Side-chain replacements in a minibinder against phosphohistidine phosphatase

The binder covered a patch of phosphohistidine phosphatase built mostly from loops and helices, rich in arginine and also carrying histidines, a lysine, a tryptophan and a glutamate.

Target sequence: MTNTERTLILLRHAKSDWTEFVVDIDRPLAERGRGQAPLAGRWLAGRSGPVDLAIVSPAQRARETWELVSAELATAPPARLDDRVYAASADRLLDVVREVPEDVGTVVLVGHNPGMEVLASHLAGQDVIMRTSGIAEFCVSGPWPELDAATATLRAVGRADGHGLG

Starting binder, 69 residues: SANYYTYLRFRRVLRRFRRRMSRMPAEAVEVYRQLRRRVREYERSGGRLILTDEDYDLYDDLLYYLERQ

The two are predicted to dock like this:
Amino acid sequence: MTNTERTLILLRHAKSDWTEFVVDIDRPLAERGRGQAPLAGRWLAGRSGPVDLAIVSPAQRARETWELVSAELATAPPARLDDRVYAASADRLLDVVREVPEDVGTVVLVGHNPGMEVLASHLAGQDVIMRTSGIAEFCVSGPWPELDAATATLRAVGRADGHGLG
Amino acid sequence: SANYYTYLRFRRVLRRFRRRMSRMPAEAVEVYRQLRRRVREYERSGGRLILTDEDYDLYDDLLYYLERQ
Repeated sequence: MTNTERTLILLRHAKSDWTEFVVDIDRPLAERGRGQAPLAGRWLAGRSGPVDLAIVSPAQRARETWELVSAELATAPPARLDDRVYAASADRLLDVVREVPEDVGTVVLVGHNPGMEVLASHLAGQDVIMRTSGIAEFCVSGPWPELDAATATLRAVGRADGHGLG
Repeated sequence: SANYYTYLRFRRVLRRFRRRMSRMPAEAVEVYRQLRRRVREYERSGGRLILTDEDYDLYDDLLYYLERQ
């Protein structure tokens, strides 16, 4: 049936550590970021339905964010590192999501601003702010290759604080 | 363009922070100065400078300080 609903979760990596000189891709989370990410994980764990796939930027801050988030899930999904997500434009991110296998019902994309915020705003048809460890959750009414604003409905947006998204 | 939209967001938060600067801790003022430098560079480039994830981290920190007021 063509009415299978899908879920896209956009997750911006948590707060990064800027206190040391590192090549950007190797920049780790700050302590505040290590506190943020588990809260996002607990929020995801409270949603109906499991996460089927995570697509994660190879940046250390994104990988560490996902490690902390996924530790809070009852079942950790397969995770794929995708070089295209690192510092990607919204258009590049959209291409990545459009390639998600058809049997994936719920996908989490872990990436960076400004691309994440631009993509979230485009799909929502309104301004969306993507803060560190921020989430935008969309219901997708069609197949992944057809994903666009017309097939996406914003279900939740914000940053988890232990009580909800704010 | 998305970069210009980002620039407008940054400029707005800088203006909001500036109005409250005398009440802010020194570390917040330093974050403000760093983001303001990036916004000025964007302006000098005629909008060609790419605002980055690092710049967004500074913006997030300024929002954090503003929300605590």

Binder helix 3 supplied most of the starting contacts, while helix 1 reached target E117, V118 and I129. Every structure and binding effect here was computed, and none was measured. Each mutant was compared with the parent sequence, meaning the best design up to that point, and only improvements were carried forward.

1. L51F replaced a binder loop leucine that only grazed target P114. The variant was predicted to bind more strongly and became the parent sequence. The phenylalanine also just brushed P114, and binder Y56 lost its hydrogen bond to target E117, so the contacts did not explain the gain.

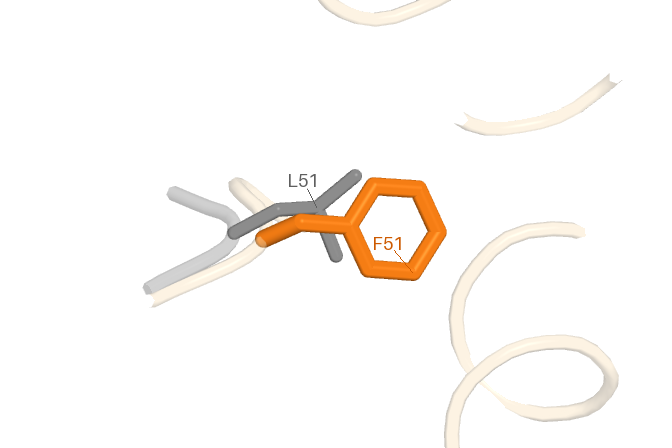
Close-up of L51F, with the old side chain gray and the new one orange; target residues, blue in other close-ups, are too distant to be drawn. These views use one predicted model apiece and draw its polar contacts as dashes; the discussion ignores those that don't recur across predictions.

2. R9A shortened a helix 1 arginine that formed a salt bridge with target E117 and lay against I129. The computed verdict was a loss. Alanine made no lasting contact with the target, presumably because it had neither the reach nor the charge.

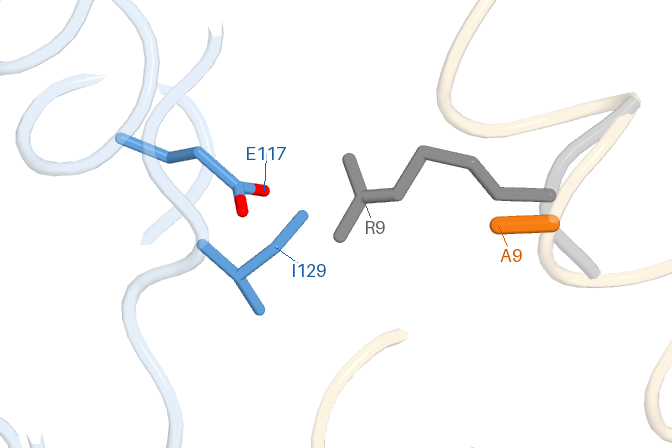
R9A with target E117 and I129.

3. D61L put leucine in place of a helix 3 aspartate that paired with target K15 and R32. In the prediction, it seemed to hurt binding badly. The mutant could not be placed reliably on the target. A hydrocarbon side chain was probably a poor partner for these positive charges.

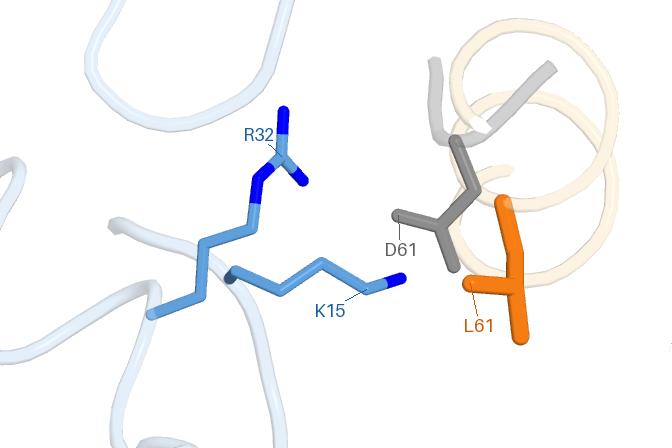
D61L with target K15 and R32.

4. D60S replaced a helix 3 aspartate that formed salt bridges with target R12 and R131, rested against R131 and hydrogen-bonded to the T132 backbone. It was a loss for predicted binding. Serine only skimmed those residues and R159. Binder D53 gained a backbone hydrogen bond with target R12, apparently too little to offset the missing charge.

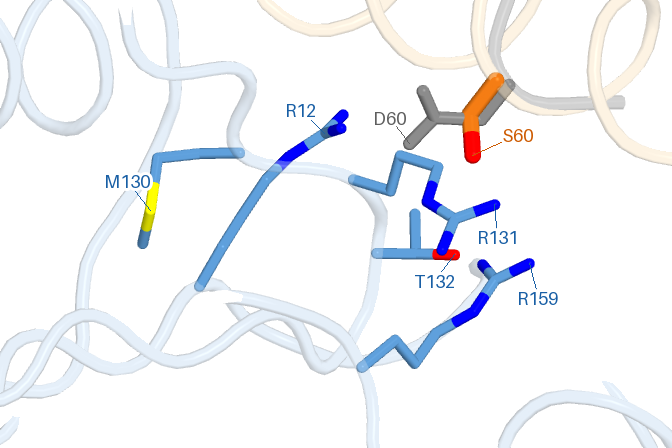
D60S with target R12, M130, R131, T132 and R159.

5. D53T changed a helix 3 aspartate that paired with target R12 and R61, hydrogen-bonded to H13 and H112, and sat against H13. Predicted affinity was sharply reduced, and no dependable binding geometry emerged. Threonine removed the charge, and its branch near the backbone may also have fitted poorly in this polar pocket.

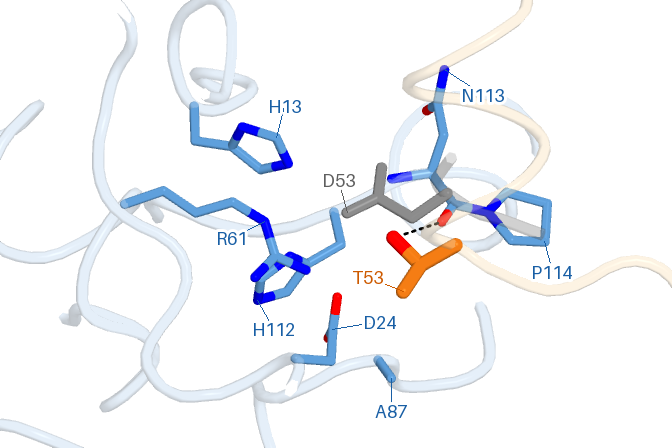
D53T with target H13, D24, R61, A87, H112, N113 and P114.

6. D60Y swapped the aspartate held by target R12, R131 and the T132 backbone for tyrosine. The modelled interface bound far worse, leaving the binder's position uncertain. The neutral ring could not replace the salt bridges and may have crowded the site.

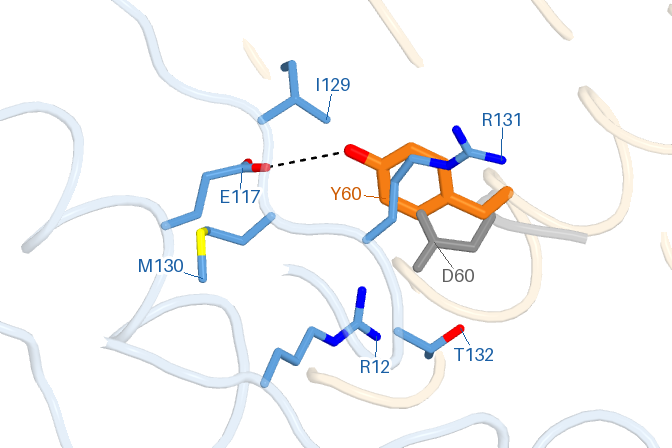
D60Y with target R12, E117, I129, M130, R131 and T132.

7. R9L put leucine where the binder's arginine met target E117 and I129. This variant was expected to bind less strongly. Leucine still touched I129 but made no salt bridge to E117, and binder D57 lost its own to target K15. Nonpolar contact alone appeared insufficient at position 9.

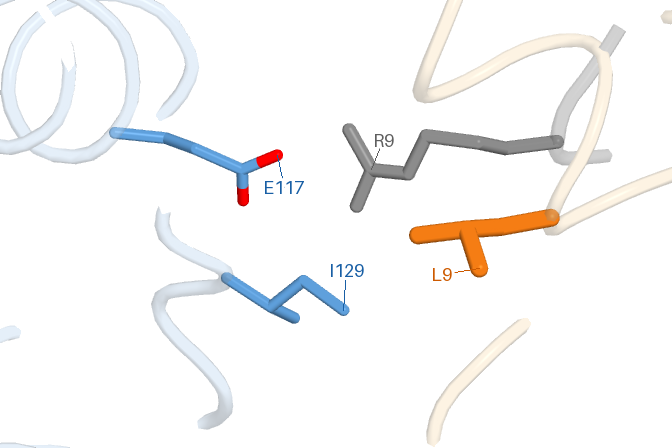
R9L with target E117 and I129.

8. D60G removed the side chain that engaged target R12, R131 and T132. The computed verdict was a large loss, with no convincing bound arrangement. Besides giving up the carboxylate, glycine may have loosened helix 3, which could explain why it fared worse than serine.

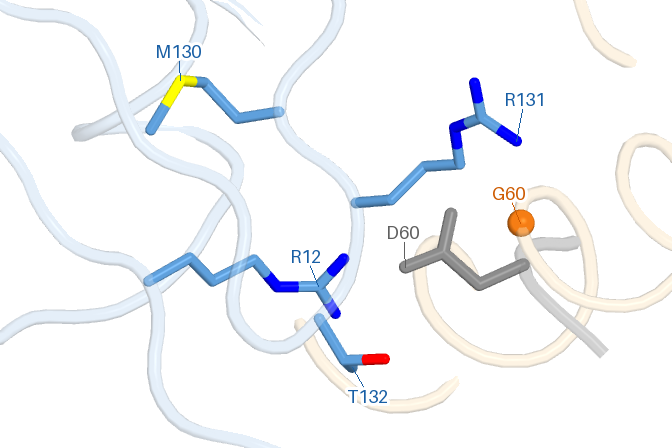
D60G with target R12, M130, R131 and T132.

9. D61Y replaced the aspartate bridging target K15 and R32 with tyrosine. It seemed to hurt modelled binding severely, and the new contacts could not be assigned with confidence. Aromatic rings can interact with cations, but here that was apparently no substitute for a negative charge.

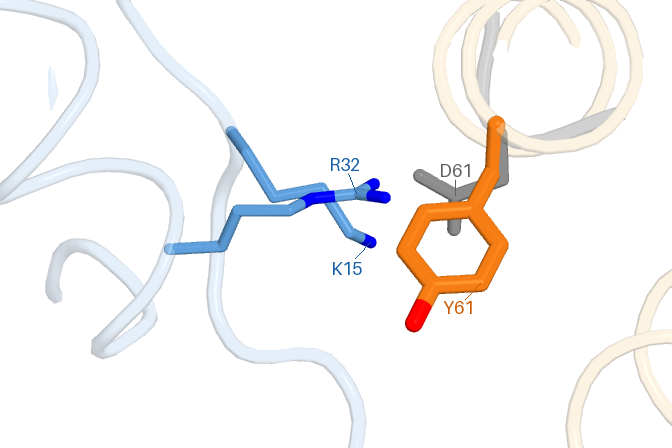
The D61Y mutant laid onto the pose of the parent sequence, with target K15 and R32.

10. E54H changed a helix 3 glutamate that leaned on target W18. It was a large gain for predicted binding and joined L51F in the parent sequence. Histidine leaned on the same tryptophan, so the contacts alone did not account for the difference. Its ring may have suited the indole better than a carboxylate, which is costly to shield from water.

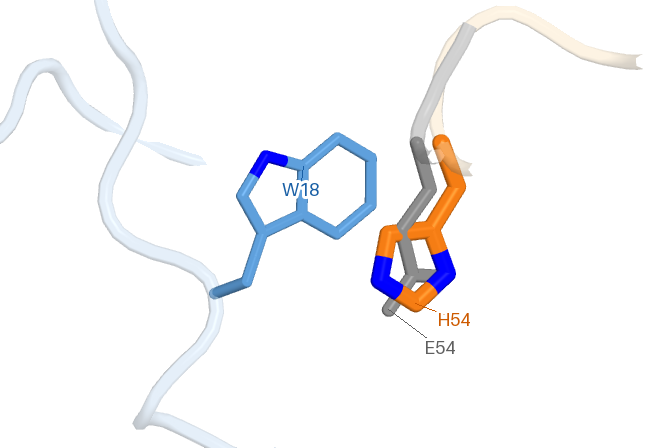
E54H with target W18.

11. D57V replaced a helix 3 aspartate nestled against target K15 and W18, with a salt bridge to the former and a hydrogen bond to the latter. Computed affinity was greatly reduced, and the complex had no trustworthy pose. Valine could make neither polar interaction, and its weak preference for helices may have added to the cost.

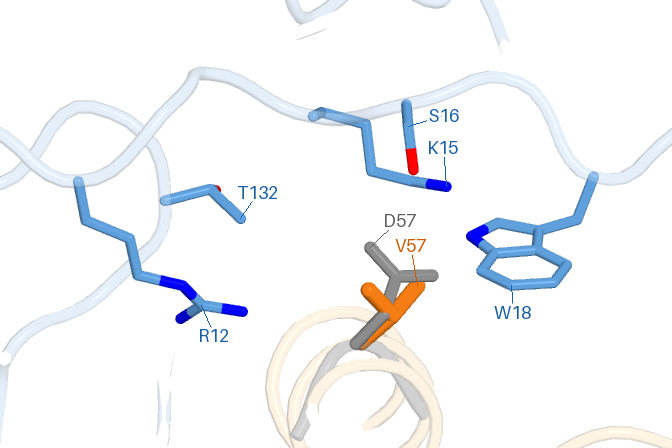
D57V with target R12, K15, S16, W18 and T132.

12. D61N turned the aspartate paired with target K15 and R32 into its neutral amide. The modelled interface bound worse. Asparagine hydrogen-bonded to R32, but the salt bridges were gone. Since the shape hardly changed, charge was the likely cause, and the remaining bond may have made the loss milder than with leucine or tyrosine.

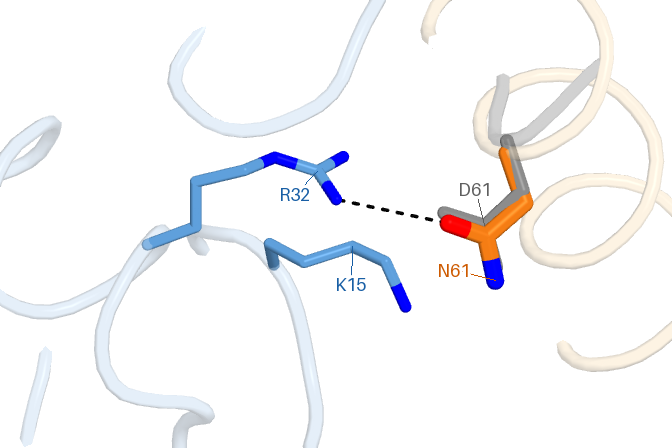
D61N with target K15 and R32.

13. D57E lengthened the aspartate beside target K15 and W18 by one methylene. The variant was predicted to bind more strongly and became the parent sequence. Glutamate gave up the K15 salt bridge but lay against target K15, S16, W18 and T132, hydrogen-bonding to W18 and to the side chain and backbone of S16. Binder D53 also settled against target H13. The extra reach probably allowed a better polar fit.

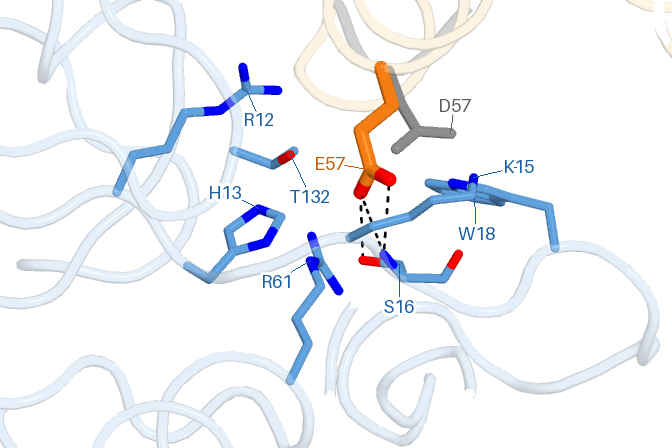
D57E with target R12, H13, K15, S16, W18, R61 and T132.

14. R9Q exchanged the arginine contacting target E117 and I129 for glutamine. The computed verdict was a loss. Glutamine held no stable contact, suggesting that polarity could not stand in for a long cation. Elsewhere, binder Y5 met target D127, while binder D60 traded its R12 salt bridge for one with R159, and its T132 backbone hydrogen bond for one to that residue's side chain.

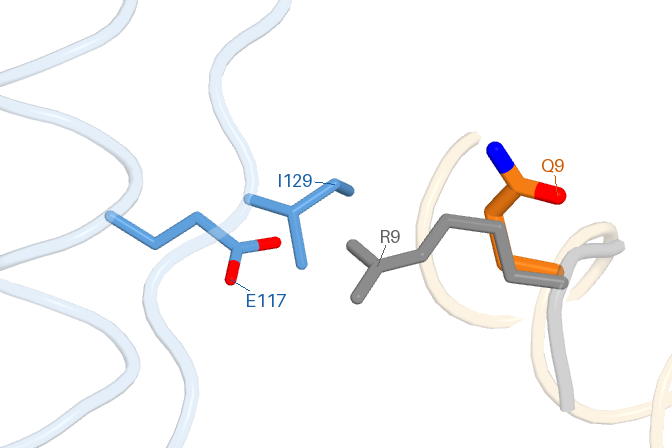
R9Q with target E117 and I129.

15. Y64D replaced a helix 3 tyrosine resting on target R32. It seemed binding-neutral in the prediction, so tyrosine stayed. Aspartate formed salt bridges with target R32, R131 and R159, but binder D60 lost its bridge to R131, and binder R68 came close to the likewise positive R32. These changes may have cancelled out.

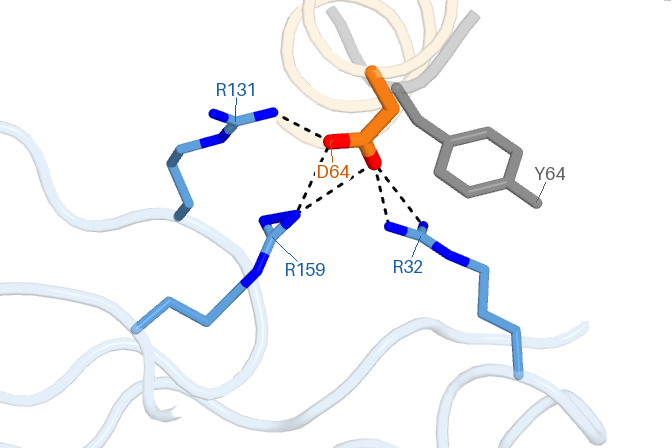
Y64D with target R32, R131 and R159.

16. D53G removed the side chain at a position engaging target R12, R61, H13, H112 and the N113 backbone. It was a loss for predicted binding. Glycine made only glancing contact with R12, N113 and P114. The vacated pocket probably explained the drop, which was milder than threonine's, though on a different parent sequence.

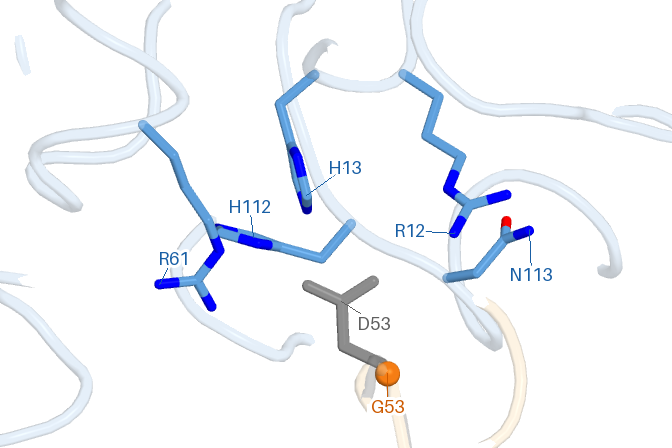
D53G with target R12, H13, R61, H112 and N113.

17. D53E extended that same aspartate among the target's arginines and histidines while keeping its charge. Predicted affinity was reduced. Glutamate retained the bonds to R61, H13 and H112 but not those to R12 or the N113 backbone, and binder D60 lost its hydrogen bond to the target's T132 backbone. The pocket appeared to suit the shorter acid.

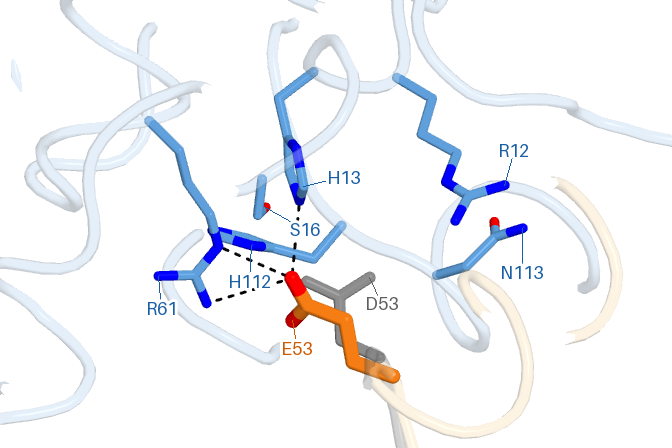
D53E with target R12, H13, S16, R61, H112 and N113.

18. R9L again replaced the arginine at target E117 and I129, now in a parent sequence carrying H54 and E57. The modelled interface bound far worse. Leucine kept only I129, while binder Y5 came against target D127 and binder D61 against target K15. The missing E117 salt bridge was again the likely cause, though the contacts did not show why the penalty was larger this time.

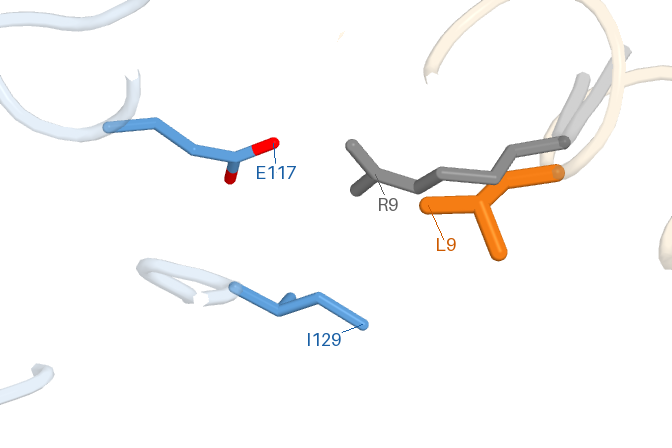
R9L in the later parent sequence, with target E117 and I129.

The best design combined L51F, E54H and D57E. It was predicted to bind far better than the start, with a confidently modelled interface.

Final sequence: SANYYTYLRFRRVLRRFRRRMSRMPAEAVEVYRQLRRRVREYERSGGRLIFTDHDYELYDDLLYYLERQ

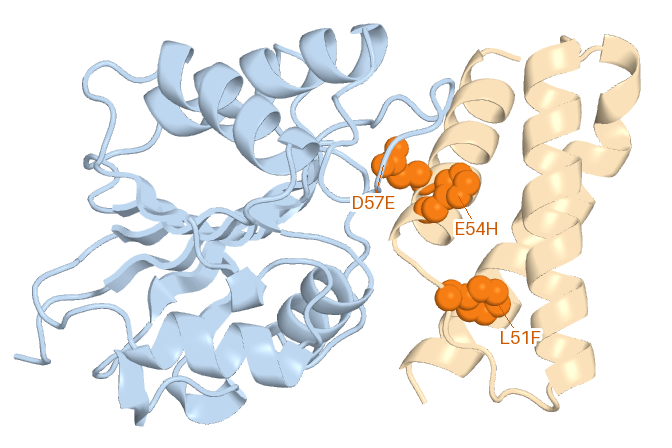
The whole final complex, with the target pale blue, the binder pale orange and the side chains of F51, H54 and E57 as orange spheres.

Overall, the predictions favored an acidic face on binder helix 3: D53 for the target's R12, R61 and histidine pocket, D60 for R12 and R131, and D61 for K15 and R32. Length mattered as well as charge, with aspartate preferred at 53 and glutamate at 57, where it reached target S16. They also favored histidine over glutamate at 54 against target W18, arginine at 9 opposite target E117 and, for unclear reasons, phenylalanine at 51. Binder Y56, L63 and E67 made contacts but were never varied, and an extra acid at 64 brought no predicted benefit. The predictions argued against losing R9 or putting neutral residues at 53, 57, 60 or 61, particularly bulky or branched ones, or glycine at 60.